# Swapping antibody side chains against a nucleotidyl transferase domain

Target, polymerase nucleotidyl transferase domain-containing protein: MIRVILTQLTKEKGIKIDDICDQNGISYLGLFGSVARGEENGESDIDLLVKFDEKSKIGLFELDKIQRELEMRFGRKVDLVTKMNKYIKPEVVADIRTLYEK

Starting antibody Fv, with heavy (HC) and light (LC) chains each numbered sequentially: VH: EVQLLESGGGLVQPGGSLRLSCAASGFTFSKSNMSWVRQAPGKGLEWVSAISAGDGRTYYADSVKGRFTISRDNSKNTLYLQMNSLRAEDTAVYYCARYLKPGSTTFDLWGRGTLVTVSS VL: QSVLTQPPSVSAAPGQKVTISCSGSSSLFGILDVSWYQQLPGTAPKLLIYDDNKRPSGIPDRFSGSKSGTSATLGITGLQTGDEADYYCGTLDINRKEQVFGGGTKLTVL

Folding the sequences together gives this model.
């Protein structure tokens, strides 16, 4: 259970997200938090760090659509963030796992 | 002429309800994302809510979530805001606003506003 | 509780130039479109600048916008007494998924 999401996020073994990223001008998508550390309990939200192309036009409706598309692919609630909270410990940042990078 | 006209404001007691309307004219309302923005007396602008033209999904500021409901009737070119469980801090001029285009964070058309006063 | 920081007031004489800053804390501020609104006393807001630096039809070119990676700036040249108003920047707070405005800047023309 704990490692199912990590395995499913590899391009060879499971969930594909490149089309969502390409279609929405995403330049980077990184997994962090409990799922990235292998500590999730099967009900944990998926925490994702997102970066967009410099030319991307992202409004409220587009952001929500991206989140919902990712939630359909993972089968779980997704929390998108664009900035790591400055109170997050450095070891959390070091555990980030790249899912997509142009 | 392209315009938005709000109505339905007034005086209401805390815990009460009001429904605001915004009549749109001069543009294709059914293709426009729409929003409500409020301004408390002497204060700045505060975004309240938005509704998509496409799938009709609704979005709310945390301060009003669960109490306010945005809706639209495209056959009447009208945007609505149902406000329930009103509090003193909801006192404001409420503006109807149109998003410039898909992908935009910008409001290119504003109504004149309607005043809501929540007071004992 | 604005994530966009503006000075509360600025002033300058007629004919002068003034700038109004809008500082965002998000690393995505450089990607998100910033807009500027003018609110004359007793009136509704009016769009001045969209997509960081573009003017809608009817807005004179003495109004300009620019954006760096951490802030946006509204420039007004040839100040007129009719420019005396409150000015707001706006954008998206992507983390909260809310539209947001700066706290506003009162321009006084002396």
């Amino acid at each position: 259970m704990i490692r199912v999401i990590l395995t499913q996020l590899t391009k060879e073994k499971g969930i594909k997200i490149d089309d969502i990223c390409d279609q929405n001008g995403i330049s980077y998508l990184g997994l962090f938090g409990s799922v990235a550390r292998g500590e999730e309990n099967g009900e944990s939200d998926i925490d994702l760090l997102v970066k967009f192309d410099e030319k991307s036009k992202i409004g409220l409706f587009e952001l929500d659509k991206i989140q919902r598309e990712l939630e359909m692919r993972f089968g779980r609630k997704v929390d998108l963030v664009t900035k790591m909270n400055k109170y997050i410990k450095p070891e959390v940042v070091a555990d980030i796992r790249t899912l997509y990078e142009k | 002429e392209v315009q938005l006209l709000e109505s339905g404001g007034g005086l209401v007691q805390p815990g009460g309800s009001l429904r605001l309307s915004c009549a749109a004219s001069g543009f294709t309302f059914s293709k426009s994302n729409m929003s409500w923005v409020r301004q408390a007396p002497g204060k700045g602008l505060e975004w309240v809510s938005a509704i998509s033209a496409g799938d009709g999904r609704t979005y709310y500021a945390d301060s009003v979530k669960g109490r306010f409901t945005i809706s639209r009737d495209n056959s009447k070119n009208t945007l609505y805001l149902q406000m329930n469980s009103l509090r003193a801090e909801d006192t404001a001029v409420y503006y109807c606003a149109r998003y410039l285009k898909p992908g935009s964070t910008t409001f290119d058309l504003w109504g004149r506003g309607t005043l809501v006063t929540v007071s004992s | 509780q604005s994530v966009l920081t503006q000075p509360p007031s600025v002033s300058a004489a007629p004919g002068q130039k003034v700038t109004i800053s809008c500082s965002g804390s998000s690393s995505l501020f450089g990607i998100l479109d910033v807009s500027w609104y003018q609110q004359l006393p007793g009136t509704a807001p009016k769009l001045l600048i969209y997509d960081d630096n573009k003017r809608p039809s009817g807005i004179p070119d003495r109004f300009s916008g620019s954006k760096s990676g951490t802030s946006a700036t509204l420039g007004i040249t040839g100040l007129q007494t009719g420019d005396e108003a409150d000015y707001y920047c706006g954008t998206l707070d992507i983390n909260r998924k809310e539209q947001v405005f700066g706290g506003g800047t009162k321009l006084t023309v002396l």

Every structure and binding outcome here comes from computation rather than measurement.

## Step 1

Q: What does HC Ser52Tyr + HC Gly103Asp + HC Ser104Thr + LC Leu28Asn do?

A: It scores about level with the starting design, which stays. In CDR-L1, LC Asn28 gives up packing against target Phe52 but hydrogen-bonds to target Thr82. In CDR-H3, HC Thr104 reaches target Phe61, while HC Asp103 loses the backbone hydrogen bond to target Glu62. Gains and losses may cancel.

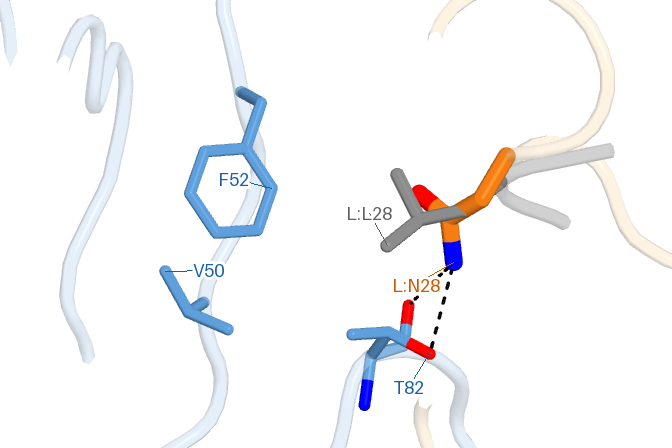
LC Leu28Asn near target Phe52 and Thr82, with the old side chain gray, the new one orange and target residues blue. Dashes in these pictures mark polar contacts in a single prediction; only those that persist from model to model count as bonds in the text.

## Step 2

Q: How does HC Ser52Arg + HC Asp55Phe + HC Gly103Asn + LC Ile94Leu fare?

A: It is a poorer predicted binder than the start and is dropped. HC Asp55 in CDR-H2 forms a salt bridge with target Arg68, which uncharged phenylalanine cannot replace. That loss may matter, since the other swapped positions keep their partners.

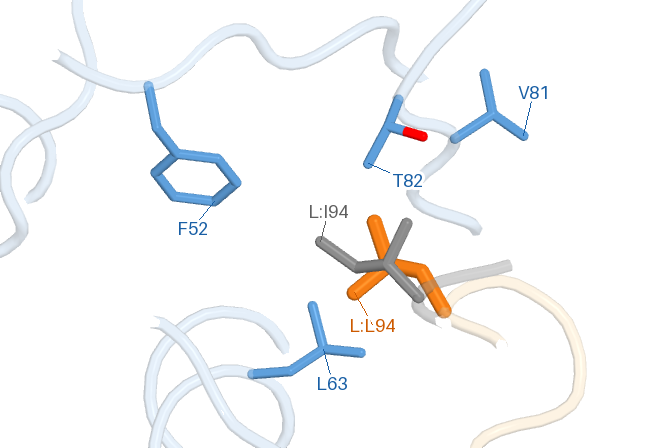
LC Ile94Leu beside target Leu63 and Thr82.

## Step 3

Q: What about HC Asn33Thr + HC Arg57Tyr + HC Thr105Ser + LC Leu92Asn?

A: Predicted binding is far weaker, so the start stays. The variant cannot be placed reliably, leaving only the old contacts as clues. LC Leu92 in CDR-L3 lies against target Gly59 and Leu60, a nonpolar patch that may suit asparagine poorly, and HC Asn33 in CDR-H1 meets target Phe61.

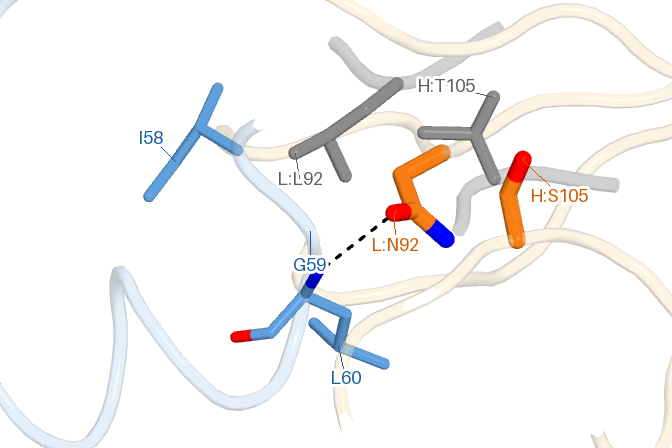
LC Leu92Asn + HC Thr105Ser with target Ile58, Gly59 and Leu60.

## Step 4

Q: What follows from HC Tyr99Asp + HC Thr105Ser + LC Leu28Asn + LC Ile94Leu?

A: The variant scores far below the start and is discarded. HC Tyr99 in CDR-H3 rests against target Phe61, a contact that small, charged aspartate loses. The LC swaps also give up packing with target Phe52 and Leu63, so reduced hydrophobic contact is a plausible cause.

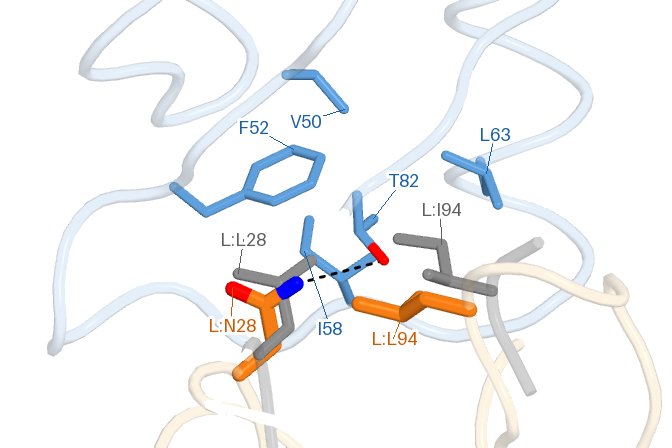
LC Ile94Leu + LC Leu28Asn with target Phe52, Leu63 and Thr82.

## Step 5

Q: How does HC Tyr59Trp + HC Thr105Tyr + LC Ser27Gln + LC Asp51Phe compare?

A: It is expected to be a weaker binder, and the start remains. In CDR-H2, HC Trp59 still covers target Leu60 and Phe61, but lacks tyrosine's hydrogen bond to target Asp64. HC Ala50 also loses target Phe61. New packing against target Gly59, Lys83 and Lys57 apparently does not compensate.

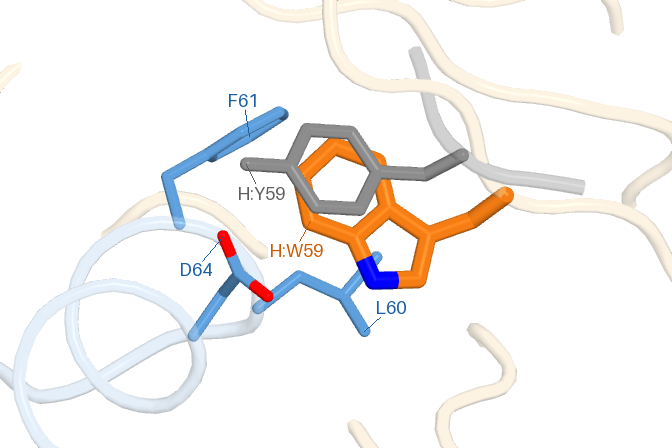
HC Tyr59Trp beside target Leu60, Phe61 and Asp64.

## Step 6

Q: What about HC Ser52Asn + LC Ile31Ser + LC Asp33Lys + LC Gln99Asp?

A: This variant is predicted to bind more tightly and becomes the best design so far, carrying all four swaps forward. In CDR-L1, LC Lys33 trades aspartate's salt bridge with target Lys57 for a hydrogen bond to the backbone of target Glu54. LC Asp51 in CDR-L2 takes over the bridge. The other swaps keep their contacts, so this rearrangement may explain the gain.

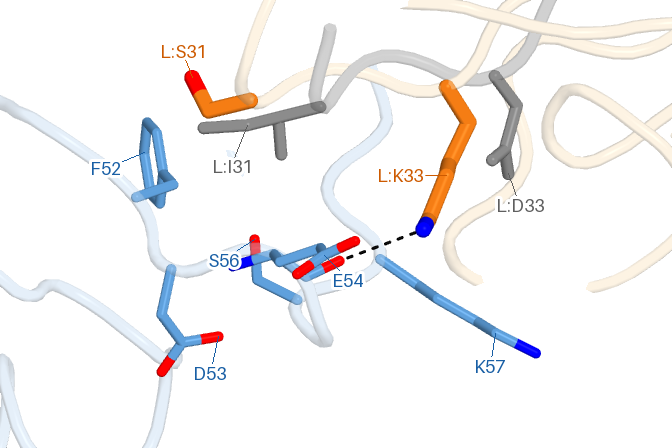
LC Ile31Ser + LC Asp33Lys with target Phe52, Glu54 and Lys57.

## Step 7

Q: What does HC Asn33Asp + HC Tyr99Phe + LC Ser31Thr + LC Leu92Tyr do?

A: It scores far below the best design so far and is dropped. No dependable pose emerges. LC Leu92 fits among target Ile58, Gly59, Leu60 and Leu63, where tyrosine may be too bulky. HC Asp33 would also put a charge beside the nonpolar ring of target Phe61.

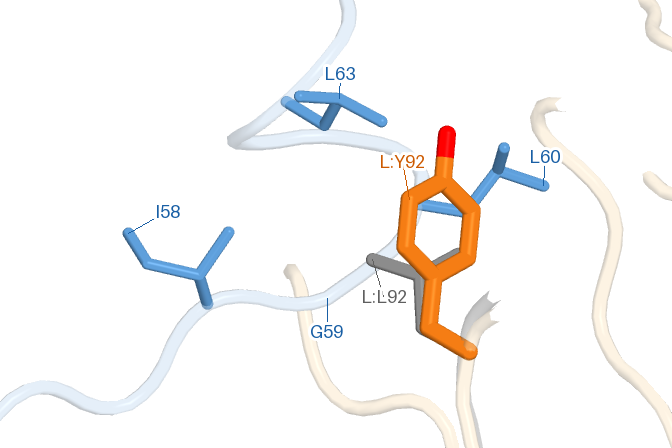
LC Leu92Tyr laid onto the earlier pose, with target Ile58, Gly59, Leu60 and Leu63.

## Step 8

Q: How does HC Thr105Ser + LC Leu32Phe fare?

A: The result is a better predicted binder, and both swaps are kept. LC Leu32 in CDR-L1 only grazes target Ile58, whereas phenylalanine settles against target Phe52, Ile58 and Thr82. Nearby, LC Ser26 and Ser27 gain hydrogen bonds to target Lys83 and Thr82. HC Ser105 stays peripheral, so the larger ring filling a hydrophobic patch is the likelier explanation, though it is not tested alone.

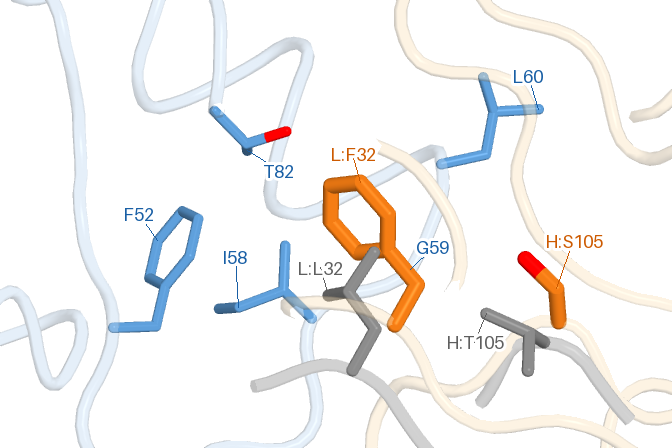
LC Leu32Phe + HC Thr105Ser with target Phe52, Ile58, Leu60 and Thr82.

## Step 9

Q: What follows from HC Tyr99Ile + LC Ile94Leu?

A: Weaker binding is predicted, so neither swap is kept. HC Ile99 still touches target Phe61, but a branched side chain may match that ring less well than an aromatic one. In CDR-L3, LC Leu94 exchanges target Leu80 for Thr82, and elsewhere HC Arg57 loses a salt bridge with target Asp64.

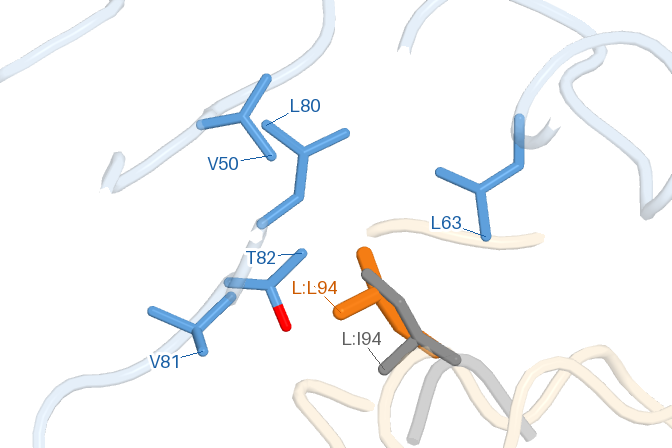
LC Ile94Leu among target Leu63, Leu80, Val81 and Thr82.

## Step 10

Q: How does HC Ala50Arg + HC Asp55Glu + HC Arg57Asn + LC Lys97Leu compare?

A: It is a far poorer predicted binder and is set aside. Its placement is uncertain. Little HC Ala50 in CDR-H2 sits against target Phe61, where arginine may not fit. The other swaps alter polar partners of target Asp64, Gln67 and Arg68, and leucine cannot reproduce the hydrogen bond from LC Lys97 to target Gln67.

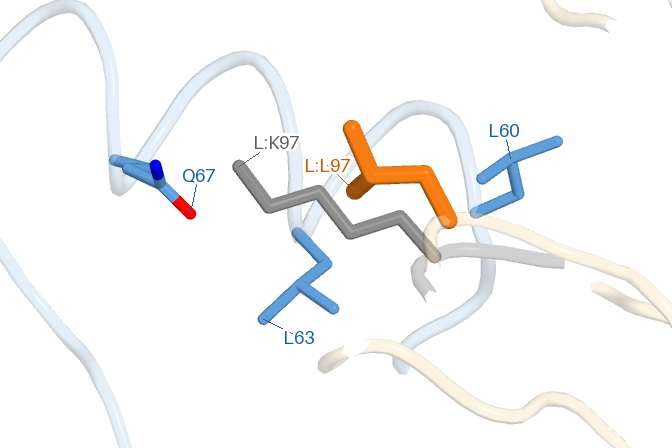
LC Lys97Leu laid onto the earlier pose, with target Leu60, Leu63 and Gln67.

## Step 11

Q: What happens with HC Ile51Pro + HC Tyr59Phe + HC Tyr99Gln + LC Phe32Val?

A: The variant scores far below the best design so far, which stays. The pose moves, and no swapped residue holds a steady contact. Aromatic packing disappears around both target Phe61 and Phe52, and proline may also distort CDR-H2.

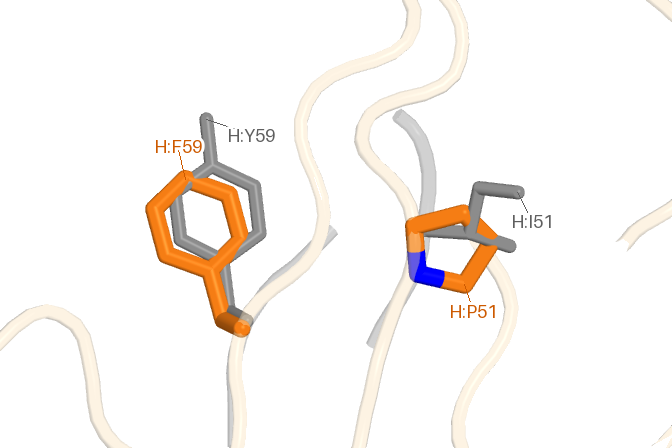
HC Tyr59Phe + HC Ile51Pro, with the old binder laid onto the new pose and no target residues drawn.

## Step 12

Q: What about HC Ala50Glu + LC Phe32Ile + LC Leu92Ile + LC Asp99Glu?

A: This is expected to be a much weaker binder and is discarded. Without a trustworthy pose, the reasons are tentative. HC Glu50 would bring charge against target Phe61, LC Ile32 removes the ring beside target Phe52, and LC Ile92 changes the branching next to target Leu60.

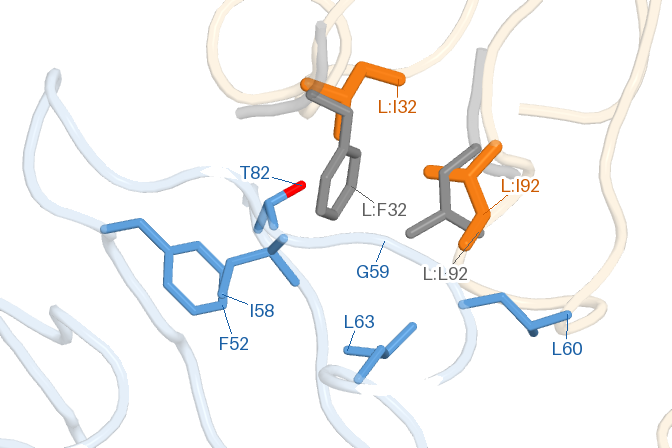
LC Leu92Ile + LC Phe32Ile laid onto the earlier pose, with target Phe52, Ile58, Leu60 and Leu63.

## Step 13

Q: What happens with HC Gly103Asn + LC Leu28Asn + LC Phe29Ile + LC Ile94Leu?

A: It scores above the best design so far, and all four swaps carry forward. Where glycine only brushes the target, HC Asn103 packs against target Glu62 and makes a backbone hydrogen bond to it. HC Ser105 gains a hydrogen bond to the backbone of target Leu60, and LC Ser26 switches from target Lys83 to Thr82.

LC Leu94 keeps target Leu63 and Leu80, while LC positions 28 and 29 make no lasting contact before or after. The polar contacts may explain the gain, but HC Gly103Asn also appears in step 2, so context seems to matter.

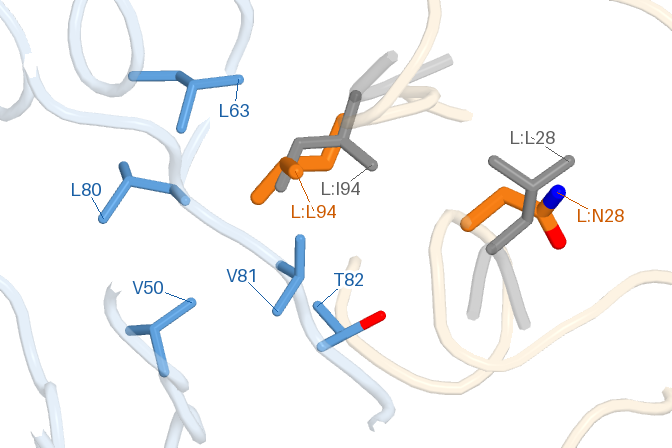
LC Ile94Leu + LC Leu28Asn with target Leu63, Leu80 and Thr82.

## Step 14

Q: What does HC Asn33Ile + HC Ala50Val + LC Ser26Gln + LC Leu92Ala do?

A: The variant is predicted to bind far more weakly and is dropped. It has no reliable pose. Alanine is probably too short to replace LC Leu92 against target Leu60 and Leu63, the HC swaps may crowd target Phe61, and LC Gln26 could disturb hydrogen bonding to target Thr82.

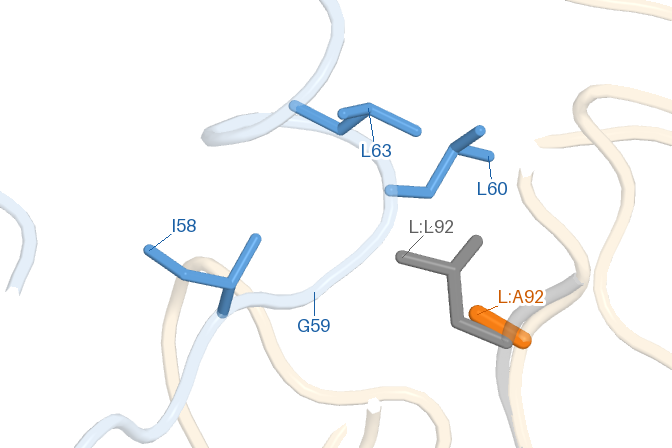
LC Leu92Ala laid onto the earlier pose, with target Ile58, Gly59, Leu60 and Leu63.

## Step 15

Q: How does HC Ile51Leu + HC Asn52Asp + LC Ser31Phe + LC Asp99Phe fare?

A: It is a much poorer predicted binder, so nothing is kept. The antibody repositions, losing HC contacts with target Phe61, Glu62 and Arg68. LC Ser31 and Asp99 only skim the target beforehand, but there may be no room for rings in their place.

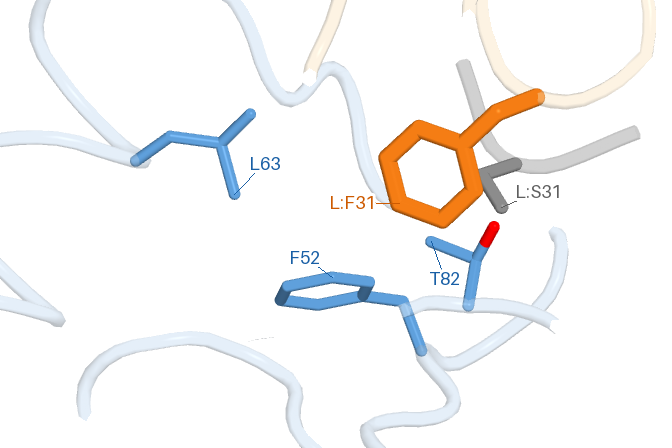
LC Ser31Phe with target Phe52, Leu63 and Thr82.

## Step 16

Q: How does HC Ile51Leu + HC Tyr59Ser + LC Ser27Gln + LC Leu92Phe compare?

A: It scores far below the best design so far, which stands. The complex cannot be modelled confidently. Serine would remove the HC Tyr59 ring from target Leu60 and Phe61, while LC Phe92 may overfill the space that leucine occupies.

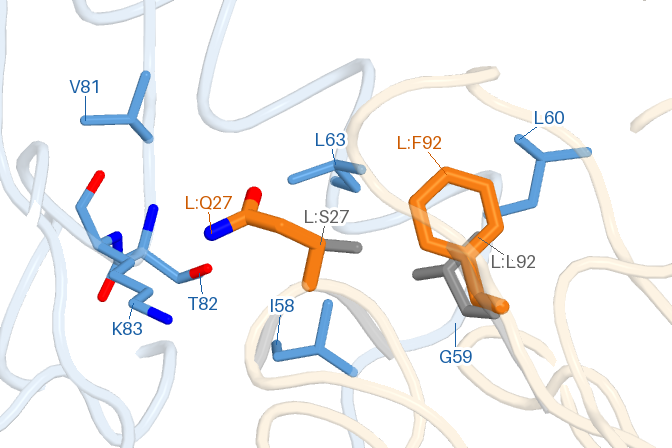
LC Leu92Phe + LC Ser27Gln laid onto the earlier pose, with target Leu60, Leu63, Thr82 and Lys83.

## What this target wants

The overall best design combines steps 6, 8 and 13 and is a far better predicted binder than the start, with a confidently modelled interface: VH: EVQLLESGGGLVQPGGSLRLSCAASGFTFSKSNMSWVRQAPGKGLEWVSAINAGDGRTYYADSVKGRFTISRDNSKNTLYLQMNSLRAEDTAVYYCARYLKPNSSTFDLWGRGTLVTVSS VL: QSVLTQPPSVSAAPGQKVTISCSGSSSNIGSFKVSWYQQLPGTAPKLLIYDDNKRPSGIPDRFSGSKSGTSATLGITGLQTGDEADYYCGTLDLNRKEDVFGGGTKLTVL

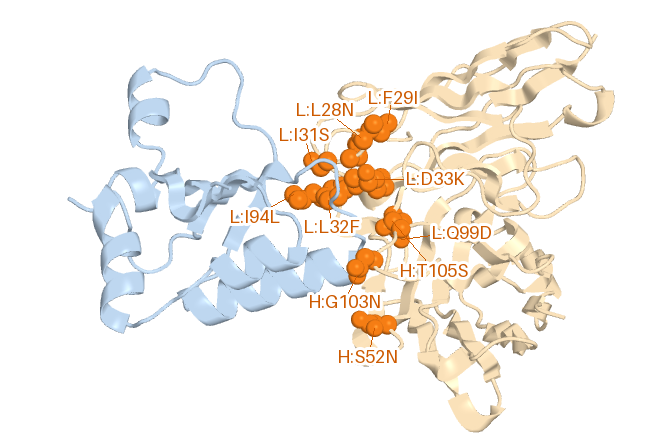
The final complex, with the target pale blue, the binder pale orange and side chains that differ from the start as orange spheres.

The predictions favor a close fit around target Leu60, Phe61 and Leu63, on a helix. HC Trp47, Tyr59 and Tyr99 supply aromatic surfaces, HC Asn33, Ala50 and Asn52 stay compact and uncharged, and LC Leu92 and Leu94 add aliphatic packing. Next door, they favor an aromatic LC Phe32 against target Phe52 and Ile58.

Around this core, they favor polar partners: HC Asp55 for target Arg68, LC Asp51 for target Lys57, LC Lys33 for the backbone of target Glu54, HC Tyr59 for target Asp64, HC Asn103 for target Glu62, and LC Ser26 and Ser27 for target Thr82.

They disfavor replacing LC Leu92, enlarging HC Ala50, or giving up HC Tyr59, HC Tyr99 or LC Phe32. Swaps always come in groups, so individual blame is uncertain, but every variant making one of these changes scores below the design it comes from.